# Reshaping a minibinder for a DUF2313 protein

The target is a DUF2313 domain-containing protein from a Halanaerobiaceae bacterium. Its binding site combines helices and neighbouring loops, with acidic side chains beside a nonpolar patch. All structures and binding effects described here are predicted by computation, and none has been measured.

Target sequence: MSDVNDLSPERFPCPEDYEELLEQLRLMAGREERDLELYTFLIDQVTPQIGLQREDERFTTNRTVLRTNRDVTRRNLEILEETYRDLTGERIVPIRQRFILPISYRAGLERAIMHELNDAEIYRDMVLNLPQGNLTQVAIRLYTNTMMNIDRANFLFSRTTL

Starting binder, 66 residues: DEEEKEIVKKLAKKALRLYVFYDDEDSKKEAVKILKYLLKNYSSKLVEDGFKKKTNKVKQLKKLAE

The predicted pose of the binder on its target:
Amino acid sequence: MSDVNDLSPERFPCPEDYEELLEQLRLMAGREERDLELYTFLIDQVTPQIGLQREDERFTTNRTVLRTNRDVTRRNLEILEETYRDLTGERIVPIRQRFILPISYRAGLERAIMHELNDAEIYRDMVLNLPQGNLTQVAIRLYTNTMMNIDRANFLFSRTTL
Amino acid sequence: DEEEKEIVKKLAKKALRLYVFYDDEDSKKEAVKILKYLLKNYSSKLVEDGFKKKTNKVKQLKKLAE
């Protein structure tokens, strides 16, 4: 019950001024940090726990795809940090997002897909509504990285038994 | 006094938007023009308050307007 109720989407309009841009960067950095925690949980779910010999190919494939998503999420966080530092000269302080452990691998994967879909909408709005320039290029990188994560997460979900 | 504060705040936001969100030379020139107007017509303290936070972009813009 709690996992579903904690996934309510929020609207994040494209920032219109410098202060809104800085706030948006901090908000998105917090969301990327939350997703790092989530992918870490998912990777653990597909990693042999105790005394197991080599796992079968299914675990290896799922773990590799999840690690790719985590690495991409980490790269998005780095892009946000670099952008904030370029603008302000200061280290970003992400706005922490609440993270509650999922009840299962499948529930966690669904949550990751929903997080990425919501993030993609936010980044897409920035791509579409920011004036053409360097900030638009930053938004394009964040958006396309997020879309690739969504595709990989859907692949994983399609492989998950009911 | 409150009216002047709002005018300066609004123009400071416009100048920062032009300087930060756009990469073309005309937008940069307009941002500098706005800051020069502010410094000519309002006190230094009022203008600095309108920009609120000293950051790399604010410092860069002020240096260009010198």

At the outset, the binder's first helix sets L16 and V20 against target Y18, while binder K13, R17, F21, Y22 and D23 meet the surface around target E16, D17, P131 and N134. Binder T55, N56 and K57, leading into helix 4, lie by target Y18, L87 and T88.

Each step makes one or more replacements in the binder and is compared with the baseline, the best design so far.

## Helix 1 and the start of helix 4

Step 1 makes F21W, which is predicted to bind far worse than the starting design. Binder F21, in helix 1, nestles among target D17, L21, L130, P131 and L135. With tryptophan, the binder cannot be placed reliably, which suggests that this mostly nonpolar pocket has too little room for the larger ring.

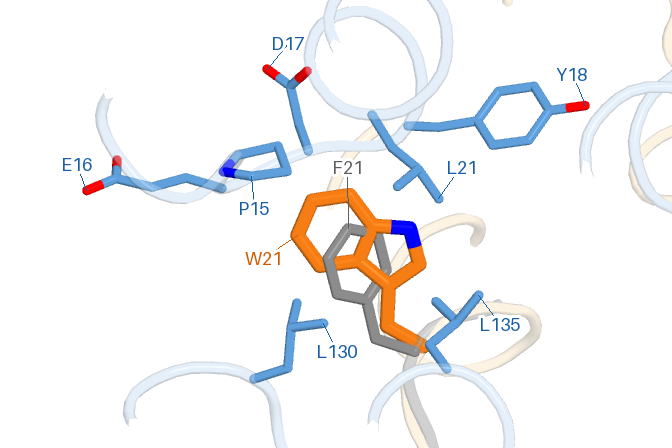
F21W laid onto the earlier pose near target L21, L130 and L135, with the old side chain gray, the new one orange and target residues blue. Throughout, dashed lines are the polar contacts of just the one model drawn; some don't hold up in repeat predictions, and the text doesn't count them.

Step 2, K5E/N56L/E66Q, ranks higher and becomes the baseline. In helix 4, binder N56 rests on target T88 and forms backbone hydrogen bonds with target L87 and T88. Leucine loses the bond to L87, keeps the T88 contacts and adds packing on target G89. Binder positions 5 and 66 make no lasting contact, so the added packing is a plausible cause, though it is not tested alone.

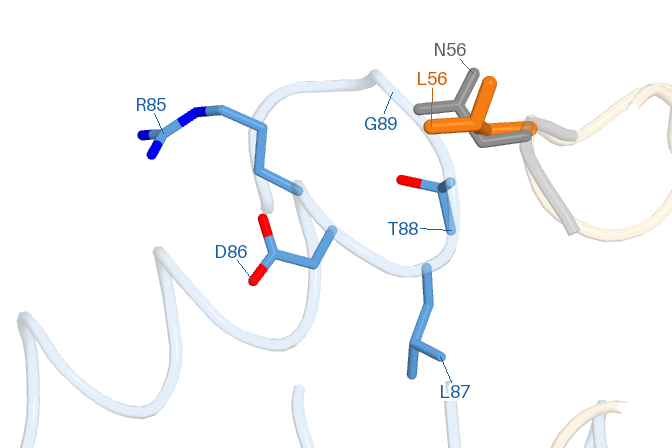
N56L beside target L87, T88 and G89.

In step 3, K10R/L56N/Q66E underperforms in silico and is dropped. The restored asparagine regains its backbone bond to target L87 and gives up target G89, while binder positions 10 and 66 stay off the interface. This again fits a preference for leucine's packing, although the accompanying replacements may contribute.

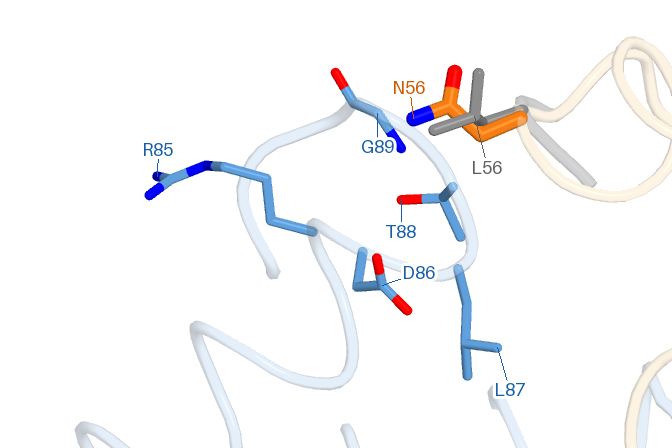
L56N beside target L87, T88 and G89.

Step 4 brings R17E/Y22N/K57F, and predicted binding is far weaker. In the baseline, binder R17 hydrogen-bonds to the backbone of target E16, binder Y22 rests on target P131, and binder K57 lies against target Y18 and L87. The variant has no dependable binding mode. Glutamate could be repelled by the acidic target E16 and D17, but the loss cannot be assigned to one replacement.

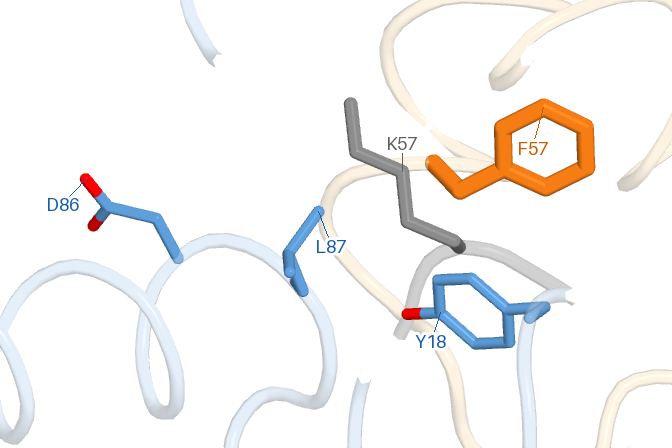
K57F near target Y18, D86 and L87.

## Helices 2 and 3, behind the contact surface

Step 5, D49K, comes out ahead in the prediction and is carried forward. Neither aspartate nor lysine at this helix 3 position touches the target consistently, so contacts do not explain the gain. The swap from negative to positive charge might suit the acidic site at a distance.

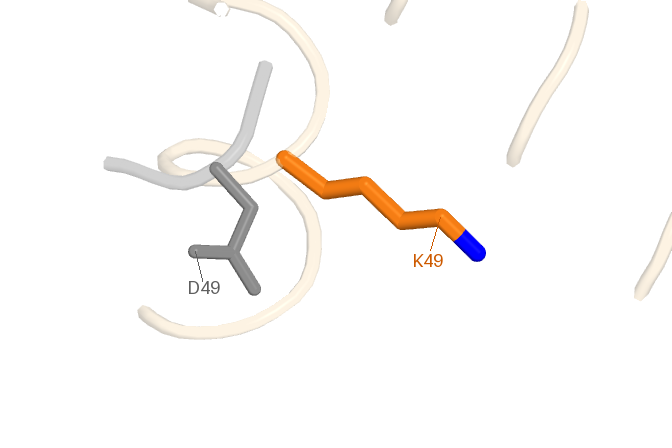
D49K, with no target residue close enough to be drawn.

With L35A in step 6, the design outperforms the baseline in silico and takes its place. This helix 2 position has no stable target contact before or after. A smaller side chain may alter how the binder's helices settle together, but the contacts offer no direct explanation.

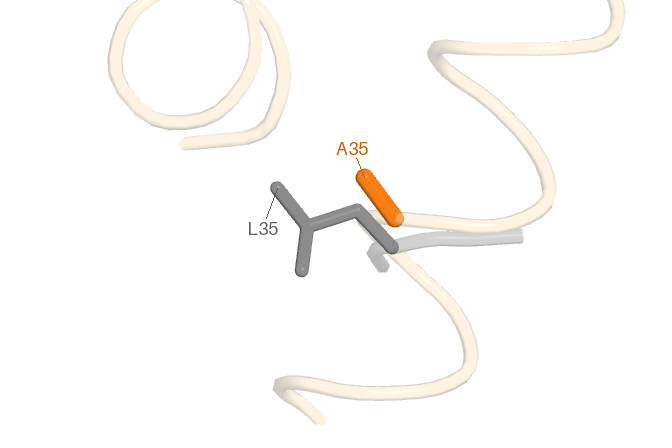
L35A, with no target residue within drawing range.

## Around target P131 and Y18

Step 7 combines Y22W/K53N/K57D and ranks far lower. Beforehand, binder Y22 sits on target P131, the binder's loop residue K53 only grazes target E19, and binder K57 lies along target Y18 and L87. No convincing complex emerges afterwards. Aspartate lacks lysine's long hydrocarbon stem and brings negative charge near target D86, one possible cause among these changes.

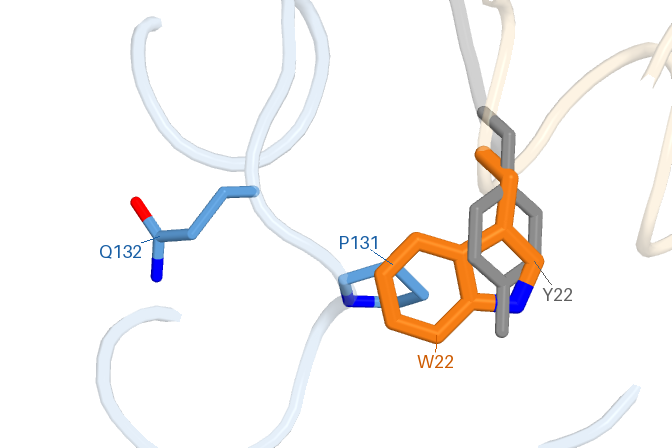
Y22W laid onto the earlier pose, beside target P131 and Q132.

Step 8 makes V58A, which falls far behind in the prediction. In the baseline, V58 of binder helix 4 leans on target Y18. Alanine loses that contact, and binder K52 also loses its packing against target E19. Valine's branched side chain probably both covers the tyrosine and helps position the nearby binder loop.

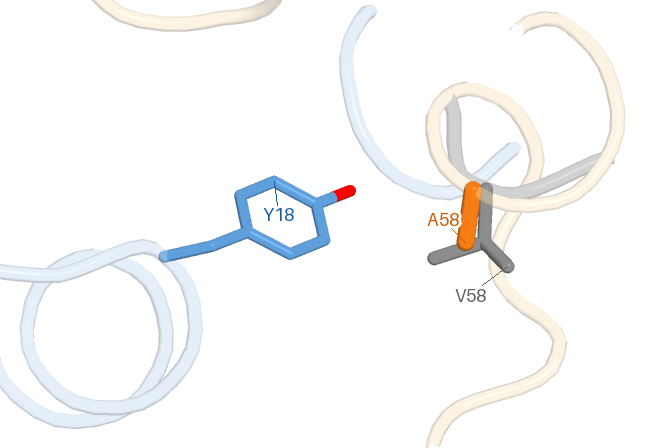
V58A next to target Y18.

For Y22M in step 9, predicted binding is much weaker. Binder Y22, in the loop after helix 1, lies against target P131, whereas the methionine variant finds no well-defined position on the target. Aromatic rings often stack favorably on proline, and a flexible chain seems a poor substitute for that flat face.

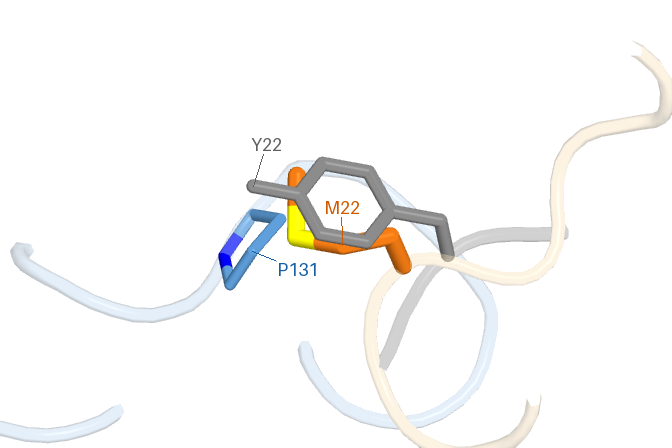
Y22M laid onto the earlier pose, next to target P131.

Step 10, K57L, underperforms by a wide margin in silico. Leucine keeps lysine's packing and backbone hydrogen bond with target L87 but no longer reaches target Y18. A new contact between binder F21 and target P15 does not make up the difference. Lysine's long, unbranched stem appears to span Y18 and L87 in a way that leucine cannot, despite being more hydrophobic.

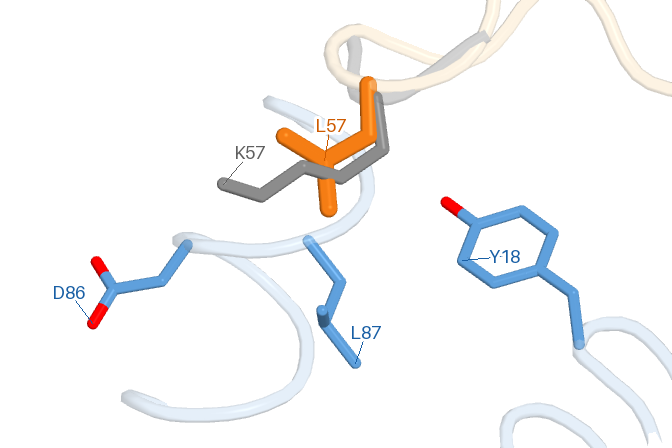
K57L among target Y18, D86 and L87.

Step 11 introduces V20M/Y22L/K57Y, and the design is predicted to bind far worse. Binder V20 and K57 both touch target Y18 in the baseline, and binder Y22 covers target P131. The variant cannot be placed with confidence. Crowding around Y18 and the missing ring over P131 are both plausible reasons.

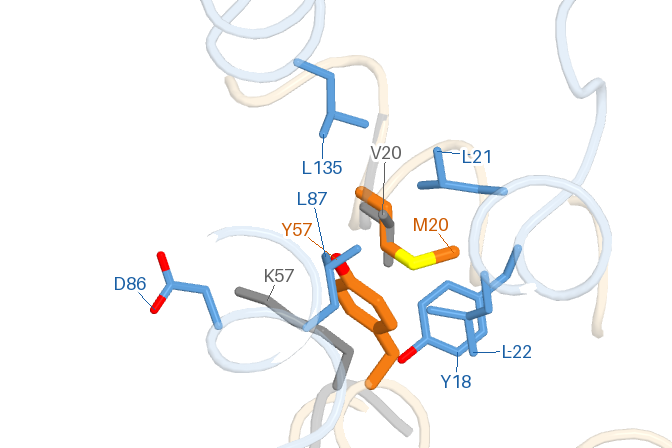
K57Y and V20M laid onto the earlier pose, near target Y18, L21, L22 and L87.

In step 12, V20N/D23S/K57Y ranks far below the baseline. Besides changing the same neighbours of target Y18, it replaces binder D23, which touches target G133 and N134 and hydrogen-bonds to the N134 backbone. No reliable complex is modelled. Asparagine puts a polar group at a packing position and serine may be too short for the bond, but their effects cannot be separated from that of K57Y.

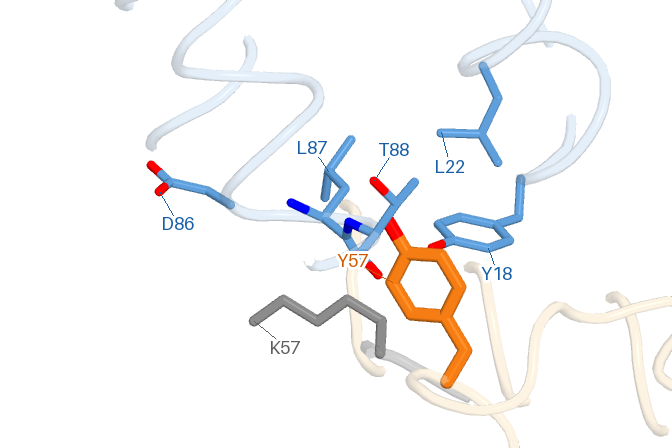
K57Y laid onto the earlier pose, near target Y18, L87 and T88.

## The pocket by target L21 and its surroundings

Step 13, F21Y/L56V/K57M, comes out far behind in the prediction. In the baseline, binder F21 fills its pocket and also touches target E16, while binder L56 and K57 hold the target stretch from L87 to G89. The variant's placement is uncertain. Burying a tyrosine hydroxyl among leucines could be costly, though the helix 4 replacements may matter too.

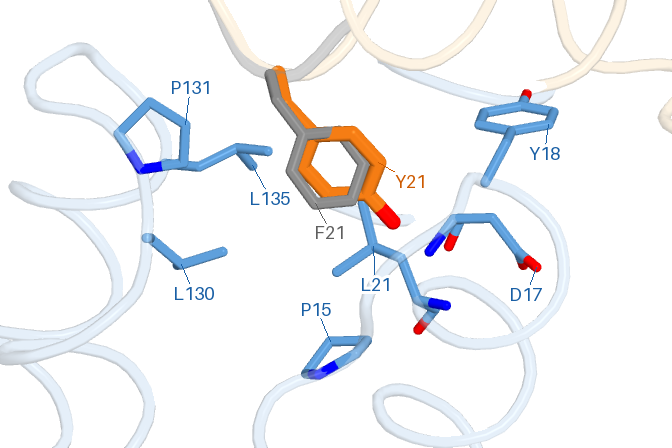
F21Y laid onto the earlier pose, among target L21, L130, P131 and L135.

Step 14 makes V58L, and predicted binding is far weaker. Although larger than valine, leucine does not keep the contact with target Y18, and binder F21 loses touch with target E16. Since alanine also loses Y18, this position seems to depend on valine's compact, branched shape.

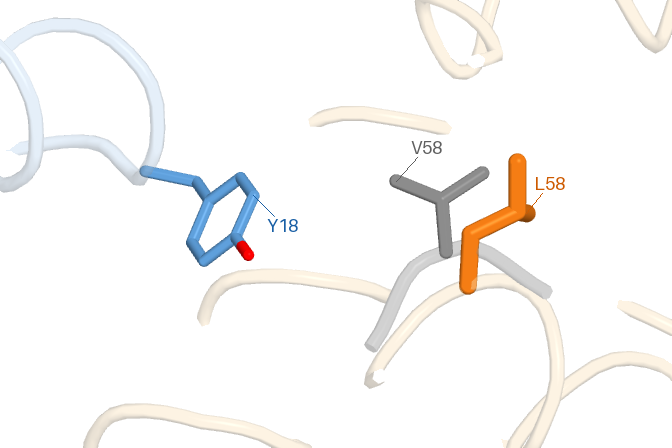
V58L next to target Y18.

With K13P/F21A/K53L in step 15, the design heavily underperforms in silico. The replacements remove the lysine that forms a salt bridge with target D17, strip the ring from the pocket and alter a marginal contact with target E19. No trustworthy binding mode remains. Proline may distort helix 1 and alanine would leave a cavity, so either could account for the result.

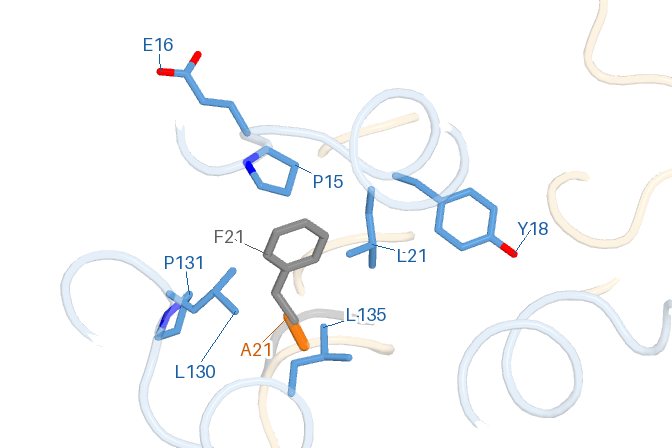
F21A laid onto the earlier pose, among target L21, L130, P131 and L135.

## The backbone of target E16

Step 16, R17K, is predicted to bind much worse. Binder R17 donates a hydrogen bond to the backbone of target E16. Lysine preserves the positive charge, yet the binder no longer settles into a clear position. Charge alone appears insufficient, and arginine's reach or flat hydrogen-bonding group may be what counts.

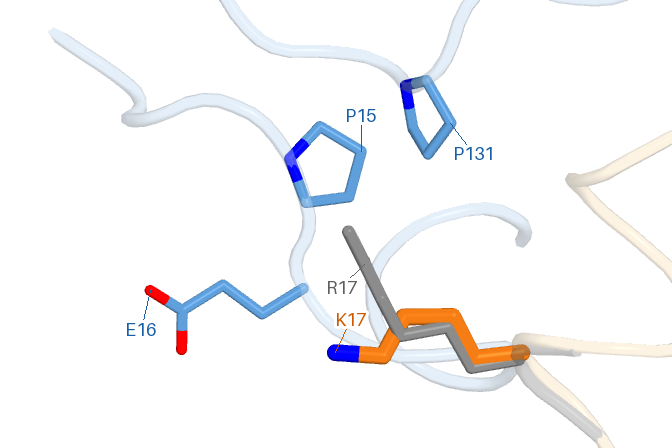
R17K laid onto the earlier pose, near target P15, E16 and P131.

Step 17, R17Q, ranks lower than the baseline. Glutamine keeps the hydrogen bond to the backbone of target E16, and the setback is smaller than with lysine. This suggests that the geometry of the bond matters most, with arginine's charge adding a benefit beside the acidic target loop.

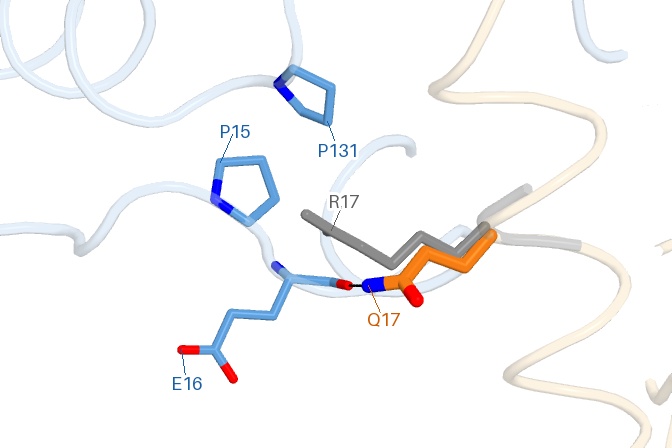
R17Q near target P15, E16 and P131.

## The interface as a whole

The best design is the baseline from step 6, carrying K5E/L35A/D49K/N56L/E66Q. It is predicted to bind far better than the start, and its interface is modelled with confidence. Of its replacements, only N56L steadily touches the target.

Final binder: DEEEEEIVKKLAKKALRLYVFYDDEDSKKEAVKIAKYLLKNYSSKLVEKGFKKKTLKVKQLKKLAQ

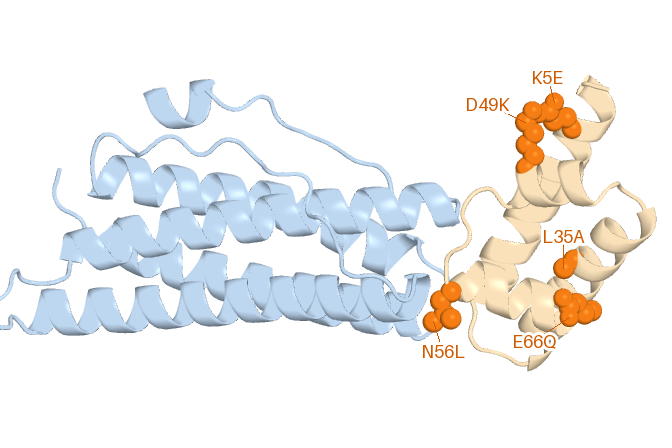
The final complex, with the target pale blue, the binder pale orange and side chains that differ from the start as orange spheres.

The predictions favor a binder with phenylalanine at position 21 in the pocket of target L21, L130, P131 and L135, and tyrosine at 22 against target P131. They favor surrounding target Y18 with binder L16, V20, a hydrogen-bonding T55, the long stem of K57 and the compact V58. Leucine at binder position 56 appears to suit target T88 and G89. The favored design's polar anchors are K13 to target D17, R17 to the backbone of target E16, D23 to the backbone of target N134, and the backbone of helix 4 to that of target L87 and T88.

The predictions argue against enlarging binder F21, removing the ring of Y22, resizing V58, or trading R17 or K57 for seemingly similar residues. They favor keeping those closely fitted side chains, supported by alanine at 35 and lysine at 49 away from the contact surface.